Researcher: A valine sits amid three tyrosines in a loop of our target, a cytoplasmic protein from Pleomorphomonadaceae. The binder is a nanobody, numbered sequentially rather than by an antibody scheme.

Target: MRLAFALLALSCSTVMAAAGEIPACDDASVLSTLSSRQAWAEAHTWKDGVTIAALDRVGERRLVTEGFSSIDRRYCAARAELTASRPTALYYVVSANEGFAGYGWNVEFCLSGHDPYYVYGNDCQVLK

Starting binder: QLQLVESGGGLVQAGGSLRLSCTASGRTNNMGWFRQGPGKEREFVATINFAGMATYYADSVKGRFTISRDNAKNTLYLQMNSLKSEDTAVYYCAAQSVNSANFSFYDYWGKGTRVTVSS

Backbone model:
């Protein structure tokens, strides 16, 4: 008498968790994006000659996590050498894109002393 | 082209409250409130990031005003409590689009809603 147990293949829809998928603060695509976006803003809006010539001293300041191991936001800082101004702090936040048709990540940034419309509060406070 | 429409302005007595709304025609990144009082330059009031977790307020409104957002409705709010006569202004909604290349600038502005605080 042979009992054959059928293995139930549990077809689980894999929800791809975004845990650990957001770029590090020094990710080349992140740094390139910061430079490109500042150059665009200079050419089309500010026209003050301020672009990012170099980024160094890149570091992570803090993480924000949601639920168990998901990194939701990465708060970063760097030193920005600027083309027509003194070097200043650059604060930026790399985040998971939460939209349905979303890209893998987004970045927001603020050059200290260069946010005259308080998009990021007083002296980049929102991104610190 | 993103459109921003403010509402909720009106006449209120000092010490009263109003809630302003701003509906965006599409998804936005950072949003903020500005105001322009009679004979004054436009000034910053409050800002909020996309997630609604990081807020910043002008000193003149801190503790009295609360910015919030409902991303499902593409709507920004400003709860204004303990209103003073100096809060009399046209209030403007401002937003960045989700693909803005100009991070220290709001790409889009509403036409404003008038708030009058009588003493």
């Amino acid at each position: 008498m042979r009992l054959a147990f059928a293995l139930l293949a549990l077809s689980c829809s894999t929800v791809m968790a975004a845990a650990g998928e957001i770029p590090a603060c020094d990710d080349a695509s992140v740094l390139s994006t910061l430079s490109s976006r500042q150059a665009w803003a200079e050419a089309h809006t500010w026209k003050d000659g301020v672009t990012i010539a170099a980024l160094d001293r890149v570091g992570e300041r803090r993480l924000v996590t949601e639920g168990f191991s998901s990194i939701d936001r990465r708060y970063c800082a760097a030193r920005a050498e600027l083309t027509a101004s003194r070097p200043t702090a650059l604060y930026y936040v790399v985040s998971a894109n939460e939209g349905f048709a979303g890209y893998g990540w987004n970045v927001e940034f603020c050059l200290s002393g260069h946010d005259p419309y308080y998009v990021y509060g007083n002296d980049c406070q929102v991104l610190k | 082209q993103l459109q921003l429409v403010e509402s909720g302005g009106g006449l209120v007595q000092a010490g009263g409250s109003l809630r302003l709304s701003c509906t965006a025609s599409g998804r936005t990144n950072n949003m903020g409130w500005f105001r322009q009082g009679p004979g004054k330059e436009r000034e910053f009031v409050a800002t909020i990031n996309f997630a609604g977790m990081a807020t910043y307020y002008a000193d003149s409104v801190k503790g009295r005003f609360t910015i919030s957002r409902d991303n499902a409705k593409n709507t920004l709010y400003l709860q204004m409590n303990s209103l003073k006569s100096e809060d009399t202004a046209v209030y403007y909604c401002a937003a960045q689009s989700v693909n803005s290349a100009n991070f220290s600038f709001y790409d889009y502005w509403g036409k404003g809603t008038r708030v009058t605080v009588s003493s």

Modeller: Every structure and outcome here is a computed prediction, not a measurement.

Researcher: Binder N30 touches that valine, target V119, and hydrogen-bonds to target E108 and Y120. Could the mutation N30->L boost binding?

Modeller: No, predicted binding falls. The candidate has no reliable pose, so the cause is unclear.

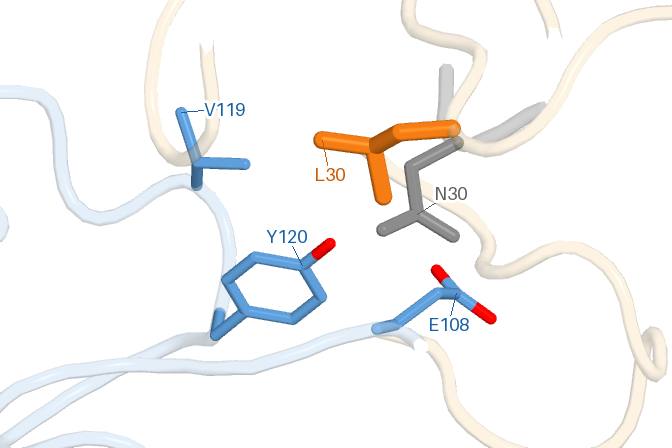
N30->L beside target E108, V119 and Y120, with the old side chain gray, the new orange and target residues blue. Throughout, dashed lines are the polar contacts of just the one model drawn; the text goes by what most predictions agree on, which may be fewer bonds.

Researcher: What does N30->I do at the same spot?

Modeller: Predicted binding holds about steady, so the start remains our template, the best design so far. Isoleucine rests against target V119 and Y120. Packing of a suitable shape can apparently offset the lost hydrogen bonds.

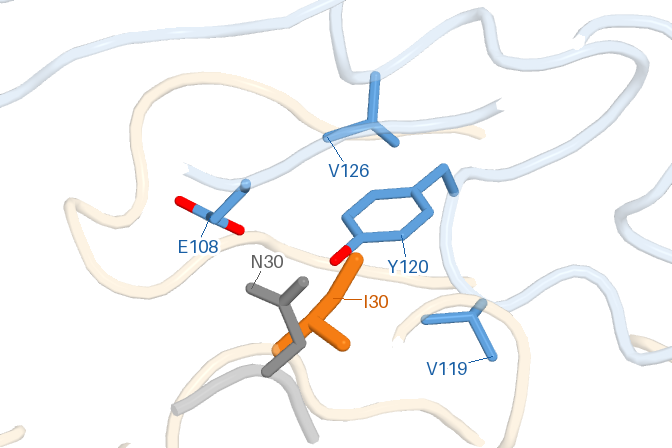
N30->I beside target E108, V119 and Y120.

Researcher: Binder T47 hydrogen-bonds to the target's V119 backbone, and binder A54 touches target V126. How would T47->L with A54->I fare?

Modeller: Worse than the template, by prediction, with no dependable pose. Leucine lacks the bonding hydroxyl, but this pair cannot apportion blame.

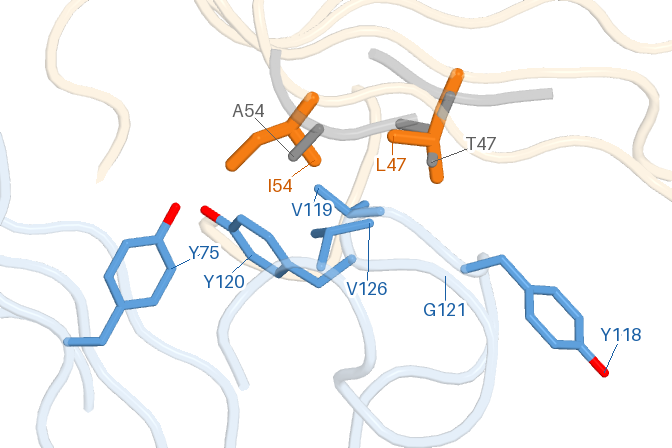
T47->L and A54->I near target Y75, V119 and V126.

Researcher: Binder S104 and Y106 touch target D115 and V119, respectively. Could S104->W with Y106->I help?

Modeller: No, modelled binding drops, and the placement is uncertain. Added bulk or the lost tyrosine ring could be responsible.

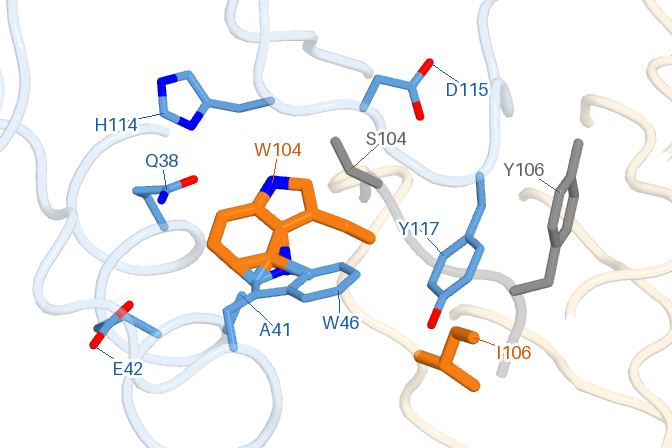
S104->W and Y106->I near target W46, D115 and Y117.

Researcher: Binder N102 hydrogen-bonds to target T45. What does N102->V do alongside Y106->D, which replaces that ring on target V119?

Modeller: Predicted binding weakens. No trustworthy pose emerges, though valine's side chain cannot hydrogen-bond and aspartate may suit a nonpolar neighbour poorly.

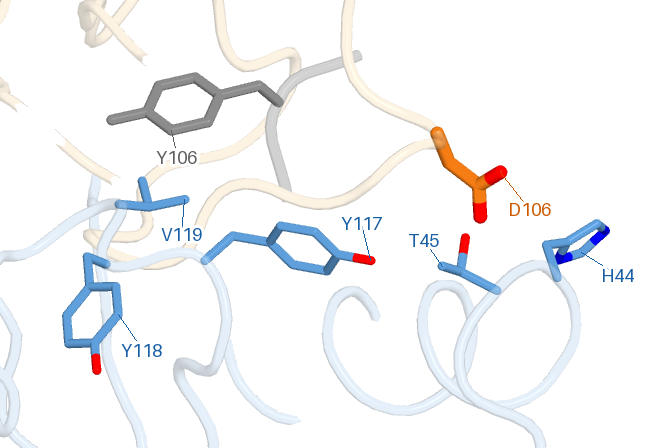
Y106->D, overlaid on the earlier design's pose, near target Y117, Y118 and V119.

Researcher: Binder F103 lies against target R37, F109 and Y120. Were the binder to carry F103->W, plus T47->L at the backbone contact, how would it fare?

Modeller: It is expected to bind worse than the template. The pose is too uncertain to explain why, and either mutation could contribute.

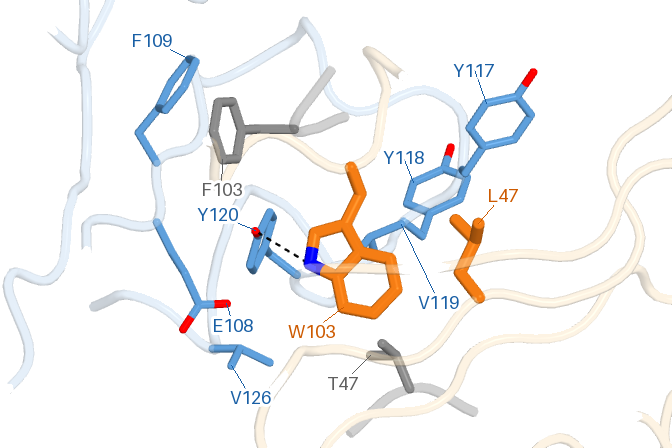
F103->W and T47->L near target F109, V119 and Y120.

Researcher: Binder M53 has no consistent contact. Could M53->D boost binding?

Modeller: Yes, predicted binding rises greatly, and this becomes the template. The aspartate forms a salt bridge with R73 on a target strand, and that charge pairing probably drives the gain. Binder N29 also gains a hydrogen bond to target E108, and binder F50 meets target I71.

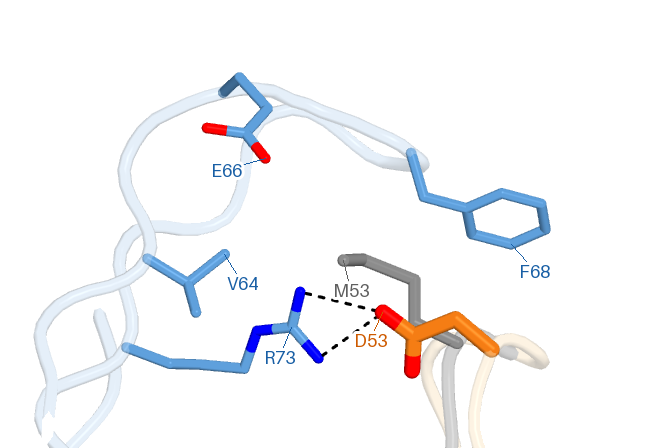
M53->D near target E66, F68 and R73.

Researcher: Binder Q96 only grazes target E108, V119 and Y120. What does Q96->Y do?

Modeller: It weakens predicted binding sharply. There may be too little room for a rigid ring, but without a reliable pose that remains a guess.

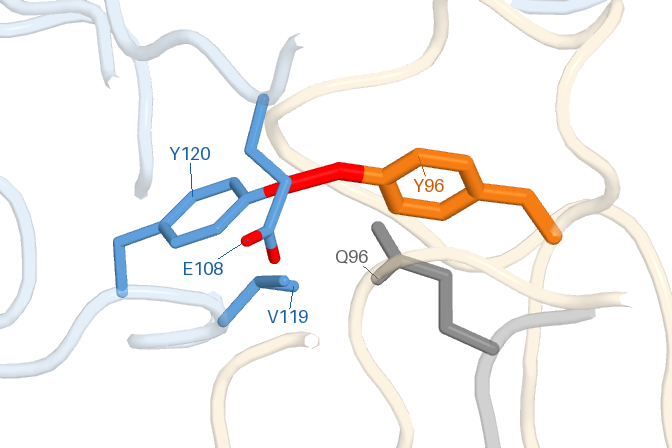
Q96->Y beside target E108, V119 and Y120.

Researcher: Binder Y56 covers target G121, N122 and Q125. How would Y56->L fare together with S104->G, at the contact with target D115?

Modeller: Far worse than the template, by prediction. Leucine reaches target Y118, G121 and N122 but not Q125, while glycine merely brushes its surroundings. Despite some new contacts elsewhere, binder N30 loses its hydrogen bonds to target E108 and Y120. Less aromatic surface or a floppier loop could explain the decline.

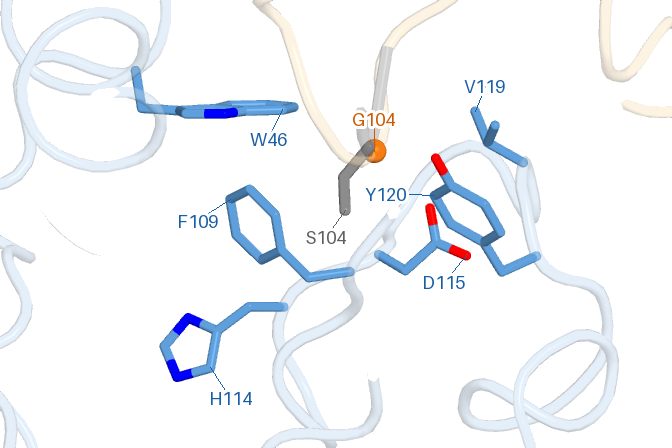
S104->G near target W46, D115 and Y120.

Researcher: Could T47->L alone, replacing the threonine bonded to the target's V119 backbone, improve binding?

Modeller: No, computed binding falls steeply. Leucine touches target V119, Y120 and V126, but the backbone bond disappears, as does binder N30's bond to target Y120. Extra nonpolar contact seems a poor substitute for that hydroxyl.

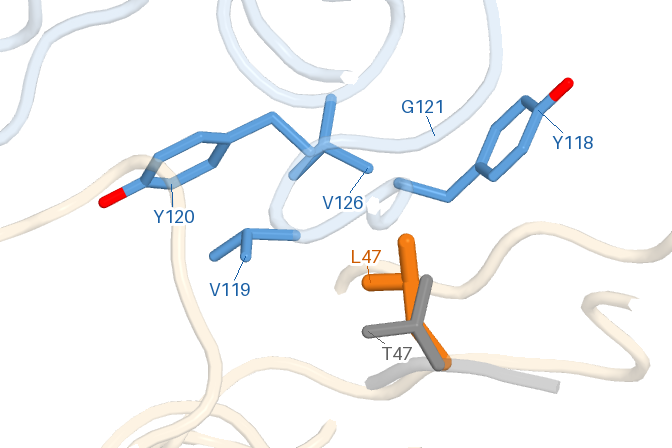
T47->L beside target V119, Y120 and V126.

Researcher: In this template, binder F103 contacts target R37, E108, F109 and Y120. What does F103->L do?

Modeller: Predicted binding weakens. Leucine keeps no lasting contact, and binder N30 loses its bonds to target E108 and Y120. The longer, flat phenyl ring probably spans a gap that leucine cannot.

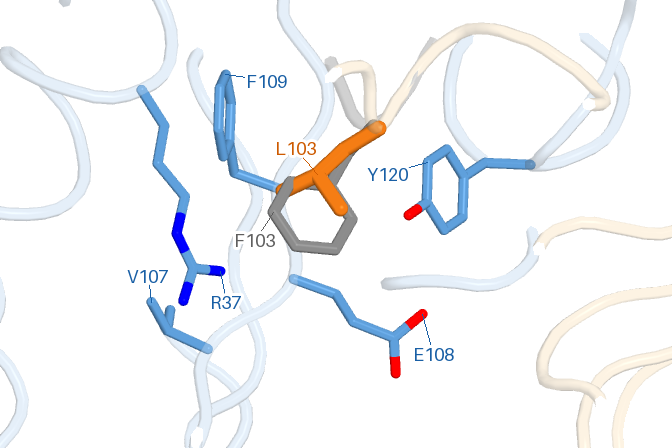
F103->L near target R37, F109 and Y120.

Researcher: Binder A51 scarcely reaches target R73. Were the binder to carry A51->W, how would it fare?

Modeller: Better in the predictions, so W51 joins D53 in the template. Tryptophan lies against target R73 and S95, although binder F50 leaves target I71. A broad aromatic ring suits arginine's flat, charged end, which may explain the gain.

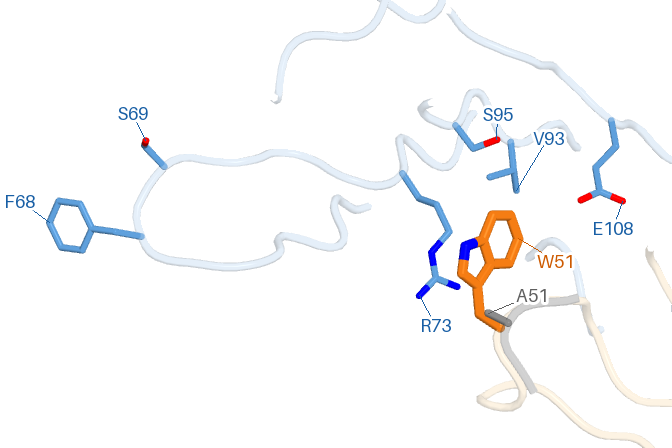
A51->W near target F68, R73 and S95.

Researcher: Could D53->S with F103->G help? They replace the partner of target R73 and the ring against target R37, E108, F109 and Y120.

Modeller: No, modelled binding is far weaker. Serine finds no regular partner, and glycine only skims the target. The binder shifts, and its N30 and T47 lose their bonds to target Y120 and V119. Losing the charge and the ring may both matter, but their shares cannot be separated.

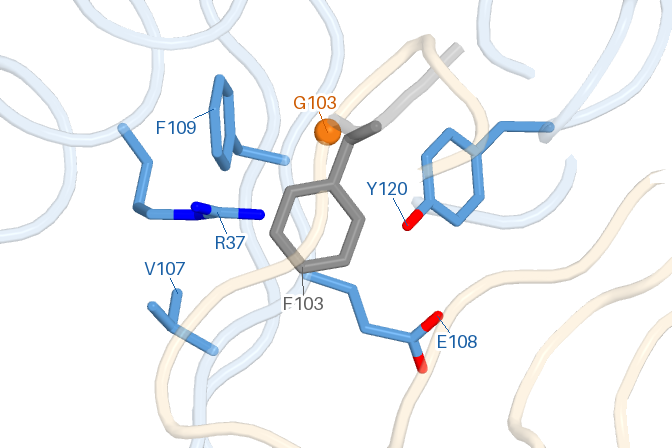
F103->G near target R37, F109 and Y120.

Researcher: What does A54->I do by itself, where the alanine touches target V126?

Modeller: It greatly weakens predicted binding. Isoleucine keeps target V126 and adds target Y75, so the contacts do not explain the loss. Crowding by the branched side chain is one possibility.

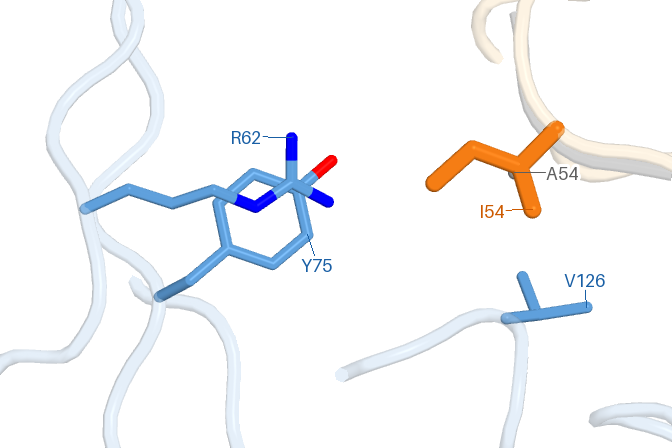
A54->I near target R62, Y75 and V126.

Researcher: Binder V98 has no stable contact, and binder A101 rests on W40 in a target helix. How would V98->T with A101->R fare?

Modeller: Better than the template, by prediction, and both are carried forward. Threonine lightly brushes target G99 and F100, while arginine stays on target W40. Arginine may favor that aromatic face, or threonine may suit a mostly exposed spot, but neither mutation is isolated.

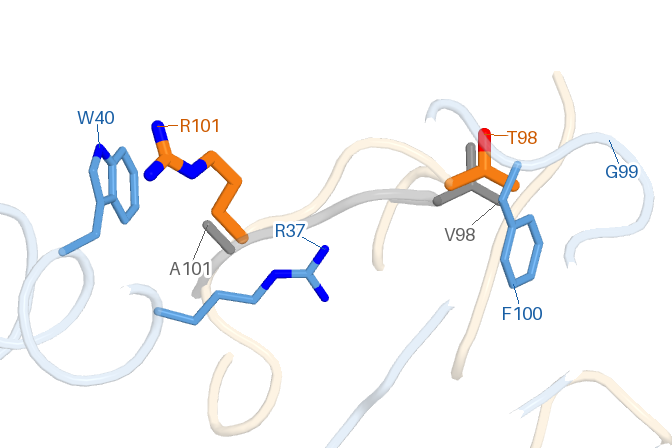
A101->R and V98->T near target W40, G99 and F100.

Researcher: Binder Y106 now touches target Y117 and V119. Could Y106->W boost binding?

Modeller: No, predicted binding stays about level, and the template keeps tyrosine. Tryptophan retains both contacts and adds a hydrogen bond to the target's Y117 backbone. Either aromatic ring seems to serve.

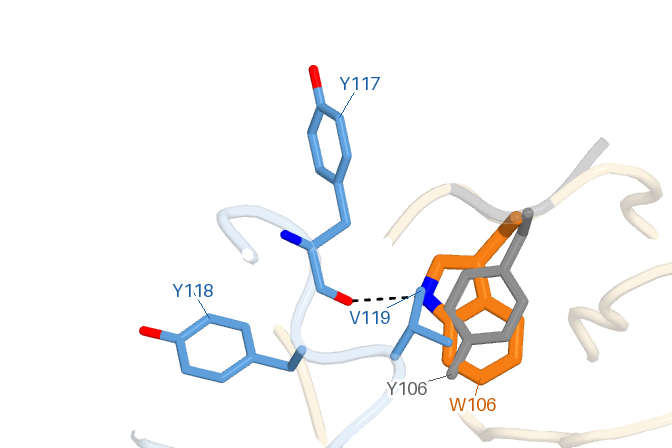
Y106->W beside target Y117, Y118 and V119.

Researcher: Which candidate ranks best overall?

Modeller: The one carrying A51->W, M53->D, V98->T and A101->R. It is predicted to bind far better than the start, with a confidently modelled interface.

Final binder: QLQLVESGGGLVQAGGSLRLSCTASGRTNNMGWFRQGPGKEREFVATINFWGDATYYADSVKGRFTISRDNAKNTLYLQMNSLKSEDTAVYYCAAQSTNSRNFSFYDYWGKGTRVTVSS

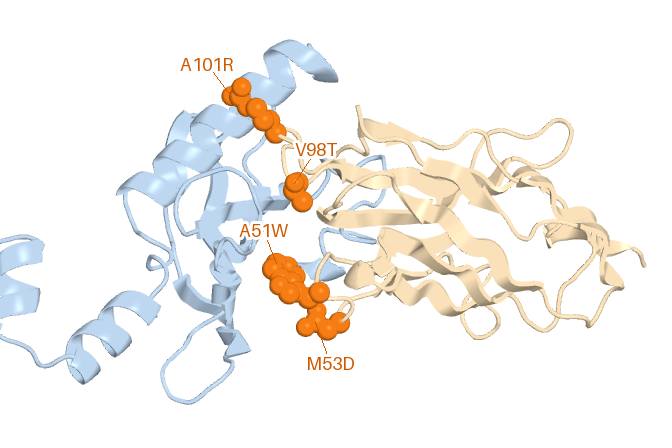
The final complex, with the target pale blue, the binder pale orange and side chains that differ from the start as orange spheres.

Researcher: What does this target want from a binder?

Modeller: The predictions favor hydrogen bonds and aromatic packing around the target's Y117 to N122 loop. Binder T47 bonds to its backbone, and binder N30 bonds to target E108 and Y120, though isoleucine does about as well there. Binder F44, Y56, F103, F105 and Y106 supply the rings, with phenylalanine preferred at 103 and tryptophan tolerated at 106.

Beyond that loop, they favor engaging target R73 twice, with an acid at binder position 53 and a broad aromatic at 51. Binder T98 and R101 are favored as a pair, the arginine resting on target W40.

In the binder, they argue against leucine at 30, 47 or 103, isoleucine at 54 and tyrosine at 96. At 47 and 54, the small residues give much stronger predicted binding even though the larger ones touch more of the target.